Tuning a minibinder against a recombinase surface

The binder covers a mixed surface on a recombinase from Desulfosporosinus metallidurans, where charged helices lie beside a strand rich in isoleucine.

Target sequence: MINVVAYVRSNSDNQWDKSIDTQVRAIKEYAEKENLNIIEIYIDRAISAMDDNRTDFQRMIENSKLKTFEQVIVHKLDRFSRNRYDFDQYEQTLKKNGVDVRSVLESLDDSPESIIIT

Starting binder, 81 residues: SNNYKDRELTLEYKGKTYTLVKDYDPKKPESDDIYYLNVDGGLLAILMDGKIFPKTGLSEEEKKEYIKVFKELIKEIKKQQ

Structure prediction before any mutation:
């Protein structure tokens, strides 16, 4: 069983599909299906879109150096990063520490079940 | 009725209002419950798969206090089931 962490981020705009509850349940179910052990949940509350105060995100990146987890699970990739540059830089940092980024919604598009249509 | 969702329990402790919220999947009643501890409207900790996940970045003293409150509220909400 692989050790993983979850990263969830609240939306200050109160959108239902981005609530912490929805993200946590989706990640829990994904981890169960993939036989993953969630050891930590990192949580950021978005106060302002102009102020990227991702305190727990930065802690997660720093803690990847400890090599206690092998994956970061997010509900959707836009929870992990706000743009391509941001994604590439932090994904590369995590990869150097042996950590892959996984997404529940984007992984459904790549699943064997989603490819096989009969 | 909200028998399966939005069940909550509130506790005043050291001048703070703690709210425990029980979340369940009504479409999958056999799925495990997830519990959320809020303090003064902010999410503070999650209980999932028998583990407590406090928000990171808290002092060790804050974590011990919140975990203690969380465990007490979990005991109380389970007595009501």
């Amino acid at each position: 069983m692989i050790n993983v962490v979850a990263y969830v981020r609240s939306n200050s705009d109160n959108q239902w599909d981005k609530s912490i509850d929805t993200q946590v349940r989706a990640i829990k179910e994904y981890a169960e299906k993939e036989n993953l052990n969630i050891i930590e949940i990192y949580i950021d509350r978005a106060i302002s879109a102009m102020d990227d105060n991702r305190t727990d995100f930065q802690r997660m990146i720093e803690n990847s150096k400890l090599k206690t987890f092998e994956q970061v699970i997010v509900h959707k990739l836009d929870r992990f990063s706000r743009n391509r540059y941001d994604f590439d830089q932090y994904e590369q940092t995590l990869k150097k520490n042996g950590v892959d980024v996984r997404s529940v919604l984007e992984s459904l598009d790549d699943s064997p079940e989603s490819i096989i249509i009969t | 009725s909200n028998n399966y969702k939005d069940r909550e329990l509130t506790l005043e402790y050291k001048g703070k209002t703690y709210t425990l919220v029980k979340d369940y999947d009504p479409k999958k009643p056999e799925s495990d419950d997830i519990y959320y501890l809020n303090v003064d409207g902010g999410l503070l900790a999650i209980l999932m798969d028998g583990k407590i996940f406090p928000k990171t970045g808290l002092s060790e003293e804050e974590k011990k206090e919140y975990i203690k409150v969380f465990k007490e509220l979990i005991k109380e909400i389970k007595k009501q089931q």

All structures and binding outcomes here are computed predictions, and none comes from an assay. Each trial alters the running best, which begins as the starting binder.

In the first trial, phenylalanine in place of the binder's Ile34 is predicted to reduce affinity sharply. Ile34, on the third strand, rests against the target's Val24, Arg25 and Lys28. The variant cannot be placed reliably on the target, perhaps because a rigid ring is too bulky against that helix.

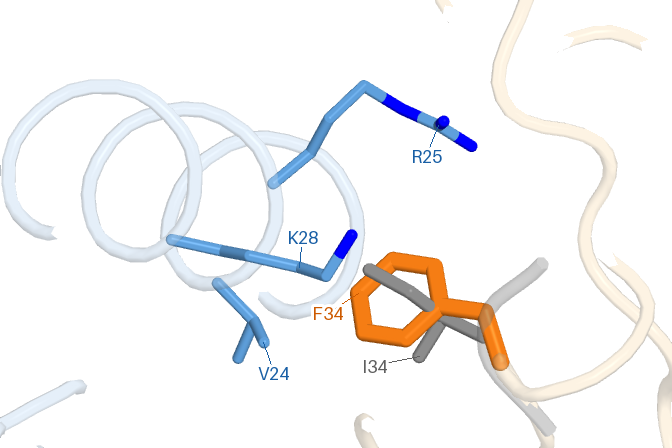
Phenylalanine (orange) in place of Ile34 (gray), with the target's Val24, Arg25 and Lys28 (blue). Only one of the repeated predictions is pictured each time, with dashes for its possible hydrogen bonds; only those that persist from model to model count as bonds in the text.

With tyrosine in place of Lys55, the binder seems in the model to bind more strongly. The lysine, in a loop, makes no lasting contact, whereas the tyrosine lies against the target's Asp56 and may help seat the loop. This variant becomes the running best.

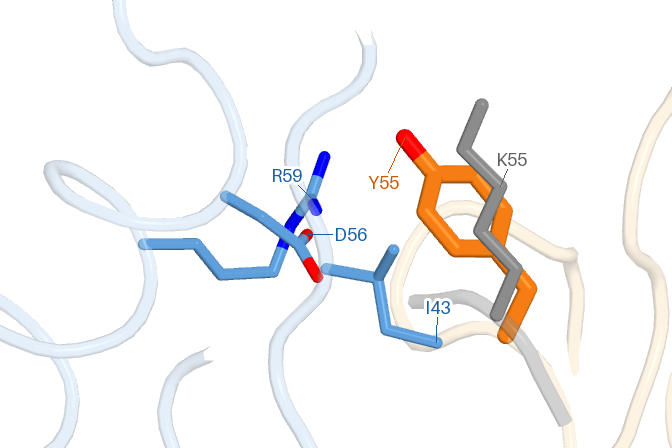
Tyrosine in place of Lys55, with the target's Ile43, Asp56 and Arg59.

Given phenylalanine in place of Ile46, predicted binding drops steeply. This isoleucine, on the binder's fourth strand, meets the target's Ile41 and Ile43. The variant finds no dependable binding position, which suggests that shape matters here as well as hydrophobicity.

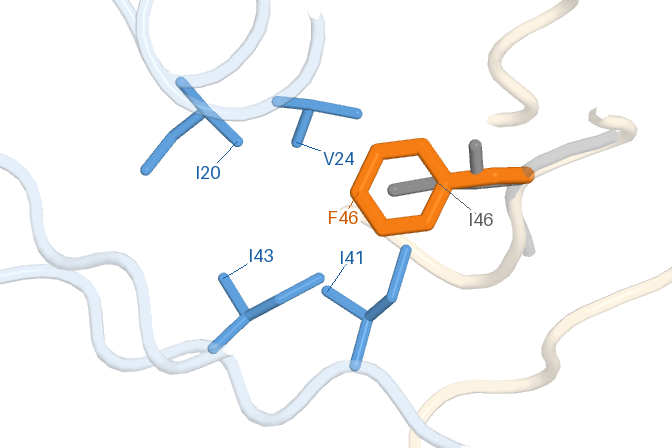
Phenylalanine in place of Ile46, with the target's Ile20, Val24, Ile41 and Ile43.

Swapping in arginine in place of Tyr36 is expected to leave a weaker binder. From the third strand, the tyrosine covers the target's Asp21 and Val24. Arginine forms a salt bridge with Asp21, but leaves Val24 and nears the target's positive Lys18. The charge pair apparently cannot replace the ring's packing.

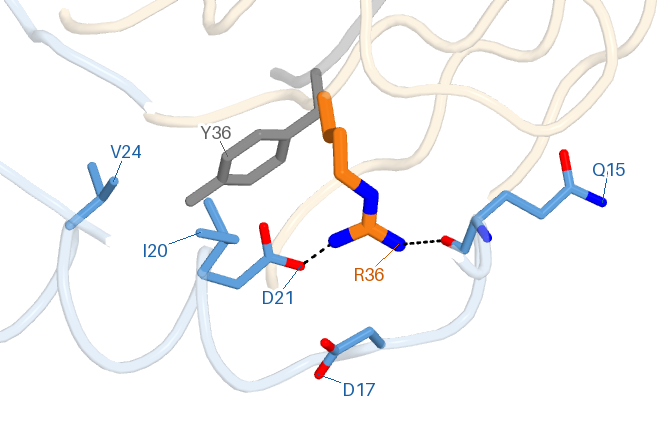
Arginine in place of Tyr36, with the target's Ile20, Asp21 and Val24.

If you put phenylalanine in place of Ile34 and valine in place of Ile46, computed binding goes far down. Both isoleucines give up established contacts, as no reliable complex emerges. Phe34 does this alone, so the trial says little about valine.

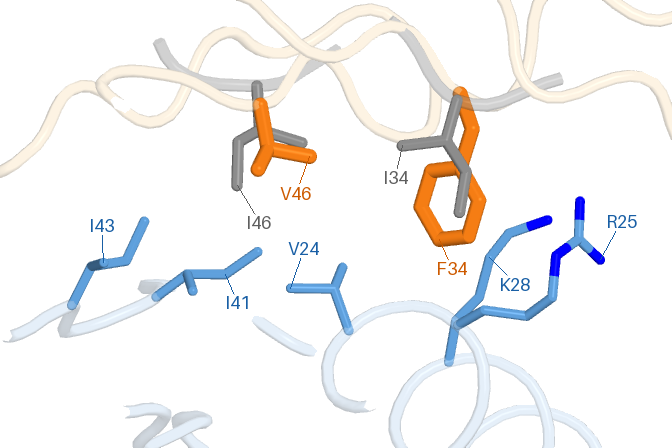
Phenylalanine and valine in place of Ile34 and Ile46, with the target's Val24, Arg25, Lys28, Ile41 and Ile43.

Next is isoleucine in place of Phe53, and the predicted outcome is a large loss of affinity. The ring, on the binder's fifth strand, spans the target's Ile38, Ile39, Glu40 and Ile41. With isoleucine the docking becomes uncertain, possibly because a compact, branched side chain cannot cover that stretch.

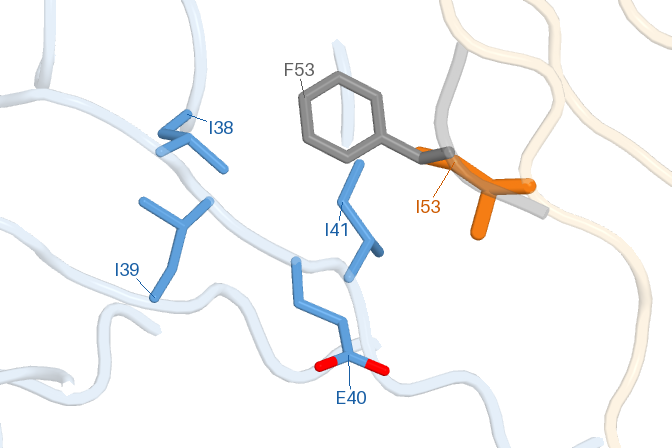
Isoleucine in place of Phe53, with the target's Ile38, Ile39, Glu40 and Ile41.

Asparagine in place of Tyr55 is predicted to roughly preserve affinity. It only grazes the target's Asp56, so the tyrosine's fuller contact does not appear essential. The running best keeps tyrosine.

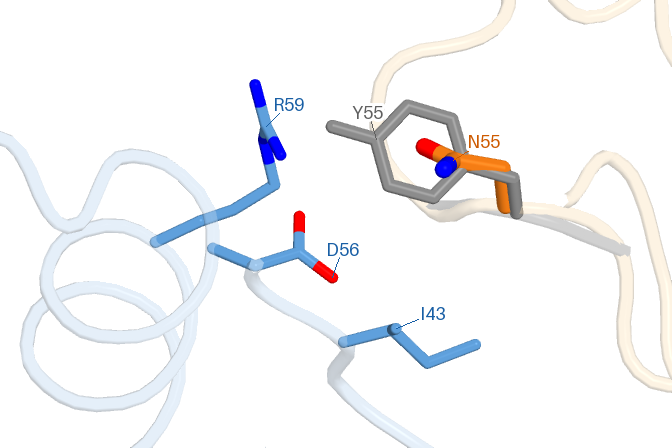
Asparagine in place of Tyr55, with the target's Ile43, Asp56 and Arg59.

A variant with glutamate in place of Asp23 and arginine in place of Tyr36 seems, as modelled, to bind far less strongly. Arg36 again pairs with the target's Asp21. Glu23, on the second strand, keeps the aspartate's salt bridge to the target's Arg25 but loses its backbone hydrogen bond there. The setback exceeds that of arginine alone, suggesting that glutamate adds to the cost.

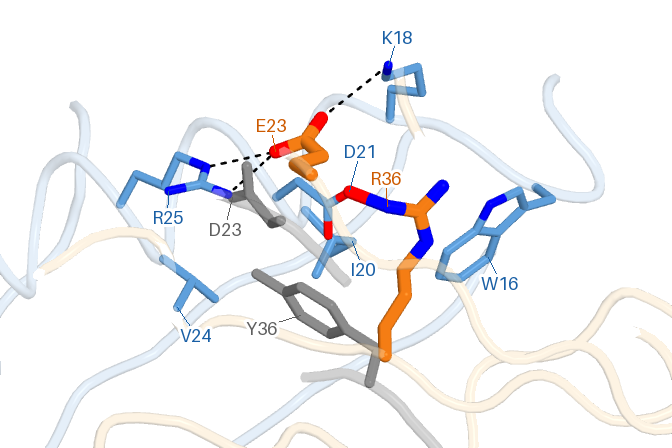
Glutamate and arginine in place of Asp23 and Tyr36, with the target's Trp16, Asp21, Val24 and Arg25.

Predicted binding, given glutamate in place of Tyr36, falls a long way. Contact with the target's Val24 disappears, and a negative charge now presses against its Asp21. Repulsion probably compounds the loss of the ring.

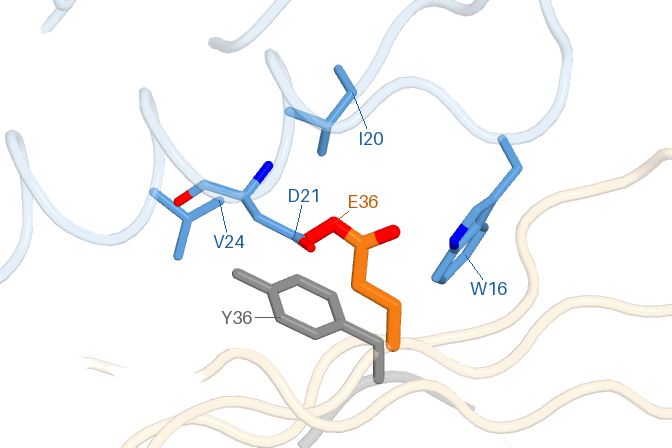
Glutamate in place of Tyr36, with the target's Trp16, Ile20, Asp21 and Val24.

Swapping in glutamate in place of Asp23 and phenylalanine in place of Tyr24 leaves a much weaker binder in the prediction. Either ring at position 24 merely brushes the target's Arg25. Glu23 loses both the salt bridge and the hydrogen bond to that arginine while staying near the target's negative Asp21. Those losses are a plausible cause, though neither swap is tested alone.

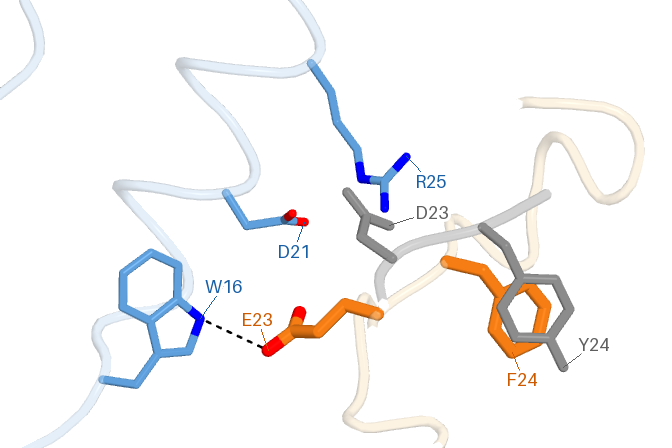
Glutamate and phenylalanine in place of Asp23 and Tyr24, with the target's Trp16, Asp21 and Arg25.

If you put methionine in place of Phe53, modelled binding goes down sharply. Methionine reaches the target's Ile38, Glu40 and Ile41 but misses Ile39, and the binder's Thr56 slips off the target's Glu40 and Tyr42. The flat ring may support the neighboring loop in a way that a flexible chain does not.

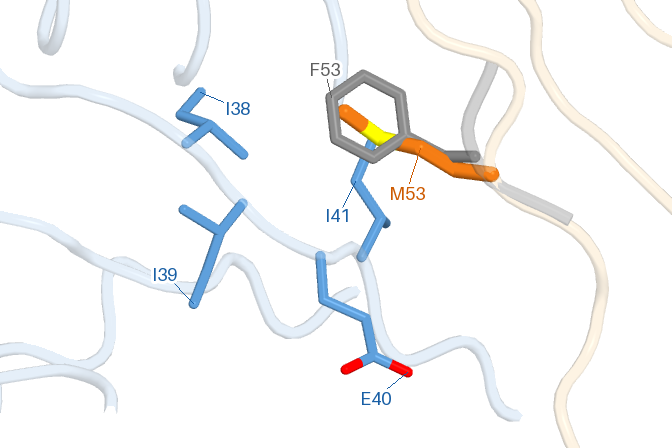
Methionine in place of Phe53, with the target's Ile38, Ile39, Glu40 and Ile41.

For aspartate in place of Tyr36, the predicted outcome is a loss of affinity. The ring's packing goes, and an acid again sits near the target's Asp21. With both signs of charge faring worse than tyrosine, the ring itself is probably what this spot favors.

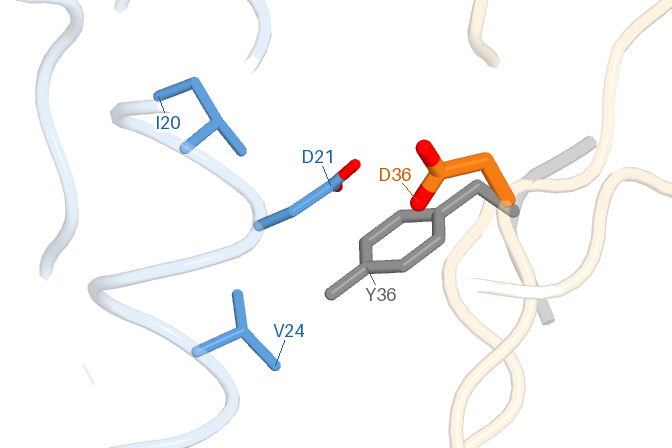
Aspartate in place of Tyr36, with the target's Ile20, Asp21 and Val24.

Glutamate in place of Gly42 is predicted to enhance affinity greatly. The glycine, on the fourth strand, scarcely reaches the target's Arg45. Glutamate has a complementary charge, yet makes no consistent contact in this model, and the binder's Gly41 loses its backbone hydrogen bond to that arginine. The contacts do not explain the gain, but the swap joins Tyr55 in the running best.

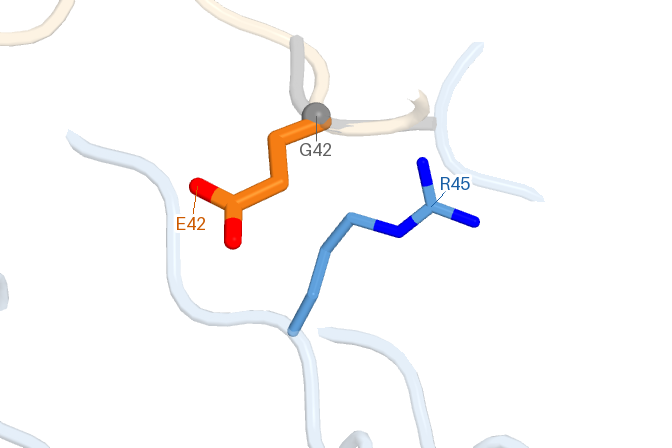
Glutamate in place of Gly42, with the target's Arg45.

With alanine in place of Tyr55, the modelled variant seems to bind less strongly. The contact with the target's Asp56 vanishes. Since asparagine holds level and lysine does worse than tyrosine, an uncharged side chain that at least reaches Asp56 may be enough.

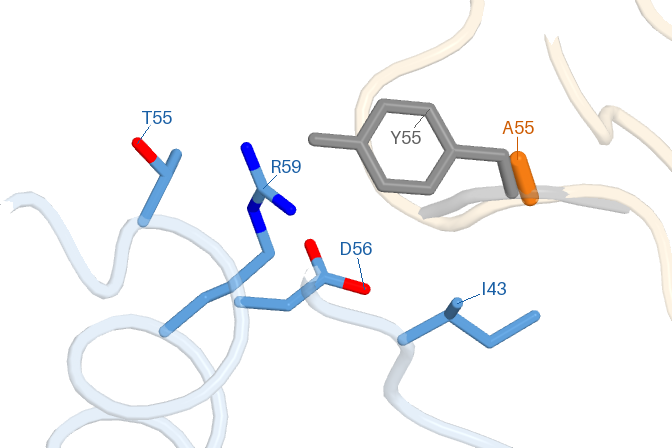
Alanine in place of Tyr55, with the target's Ile43, Thr55, Asp56 and Arg59.

Given lysine in place of Asp23 and isoleucine in place of Phe53, computed binding drops heavily. Lys23 lies against the target's Asp21 and keeps the backbone hydrogen bond to its Arg25, but cannot form the salt bridge with that arginine. Ile53 misses the target's Ile39. Isoleucine is already costly alone, so lysine's own effect remains unclear.

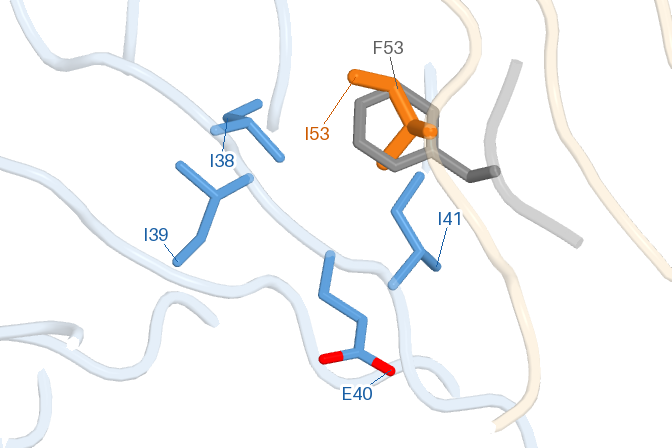
Isoleucine in place of Phe53, with the target's Ile38, Ile39, Glu40 and Ile41.

Swapping in tryptophan in place of Ile46 is expected to leave a far weaker binder. Tryptophan still touches the target's Ile41 and Ile43, but the binder's Ile34, Leu43 and Tyr55 lose their respective contacts with the target's Val24, Ile43 and Asp56. The large ring probably props the surfaces apart.

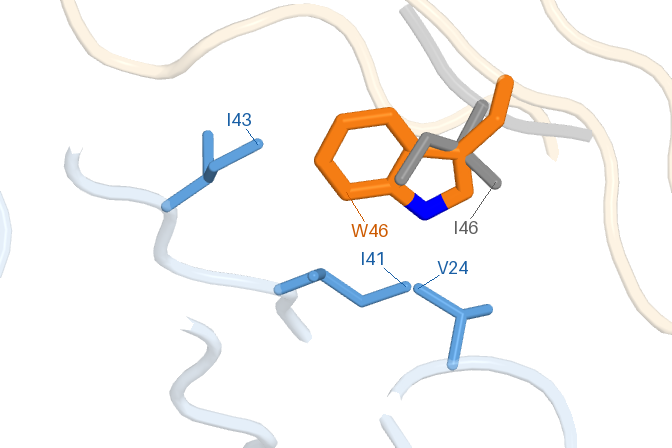
Tryptophan in place of Ile46, with the target's Val24, Ile41 and Ile43.

If you put tyrosine in place of Asp6 and serine in place of Asp23, predicted binding goes up. Asp6, on the first strand, has no regular partner, whereas tyrosine lies against the target's Trp16, Lys18 and Asp21 and hydrogen bonds to Asp21. Serine gives up the salt bridge to the target's Arg25, but hydrogen bonds to both Arg25 and Asp21 and removes a negative charge beside the latter. The binder's Tyr36 also gains contact with Trp16 and a hydrogen bond to Asp21. Neither swap can be credited alone, and both enter the running best.

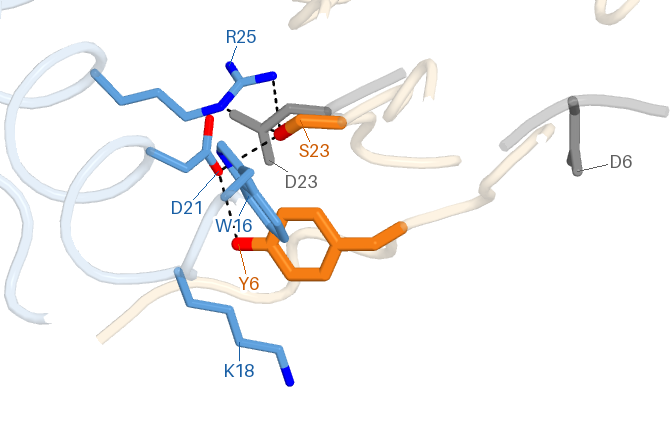
Tyrosine and serine in place of Asp6 and Asp23, with the target's Trp16, Lys18, Asp21 and Arg25.

For glutamine in place of Phe53, the prediction is a loss of affinity. Glutamine keeps contact with the target's Glu40 and Ile41 and hydrogen bonds to the Ile41 backbone, but leaves Ile38 and Ile39 uncovered. The new bond apparently does not repay the lost coverage.

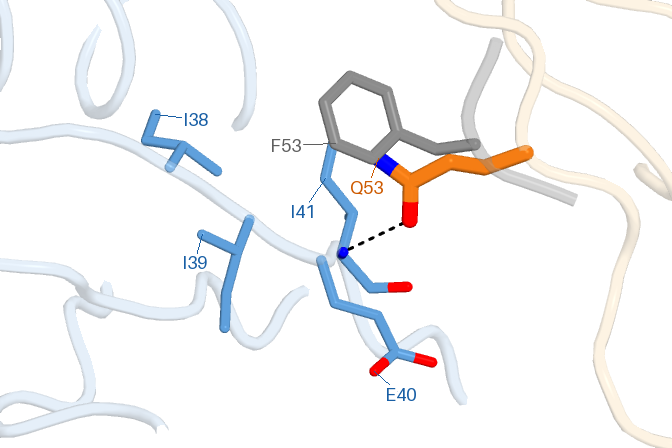
Glutamine in place of Phe53, with the target's Ile38, Ile39, Glu40 and Ile41.

The overall best carries Tyr6, Ser23, Glu42 and Tyr55, and is predicted to bind far more strongly than the starting binder. Its interface is modelled with confidence, and here Glu42 does form a salt bridge with the target's Arg45.

Final sequence: SNNYKYRELTLEYKGKTYTLVKSYDPKKPESDDIYYLNVDGELLAILMDGKIFPYTGLSEEEKKEYIKVFKELIKEIKKQQ

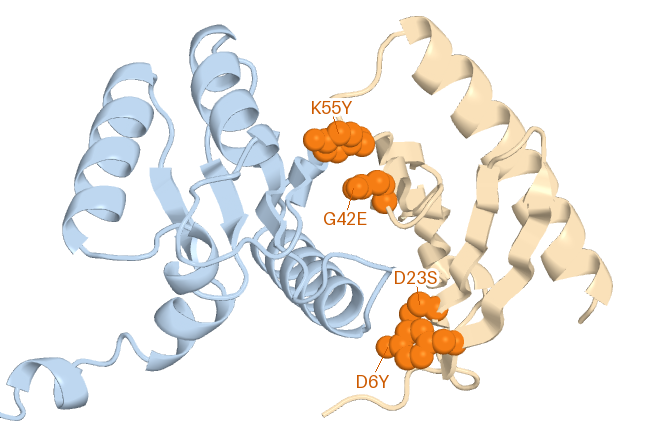
The final complex, with the target pale blue, the binder pale orange and the changed side chains as orange spheres.

The predictions favor a closely fitted hydrophobic center. The binder's Phe53 spans the target's Ile38 through Ile41, and isoleucine, methionine and glutamine all fall short of it. Ile46 suits the target's Ile41 and Ile43, while Ile34 suits the helix around its Arg25. Avoid aromatic bulk at either isoleucine.

Around the target's Trp16 and Asp21, the predictions favor neutral side chains that pack or hydrogen bond: Tyr36, and the pairing of Tyr6 with Ser23. Avoid charge at binder position 36, and be wary of glutamate at 23. At the edges, they favor glutamate at binder position 42, near the target's Arg45, and tyrosine or asparagine over lysine or alanine at 55, beside the target's Asp56.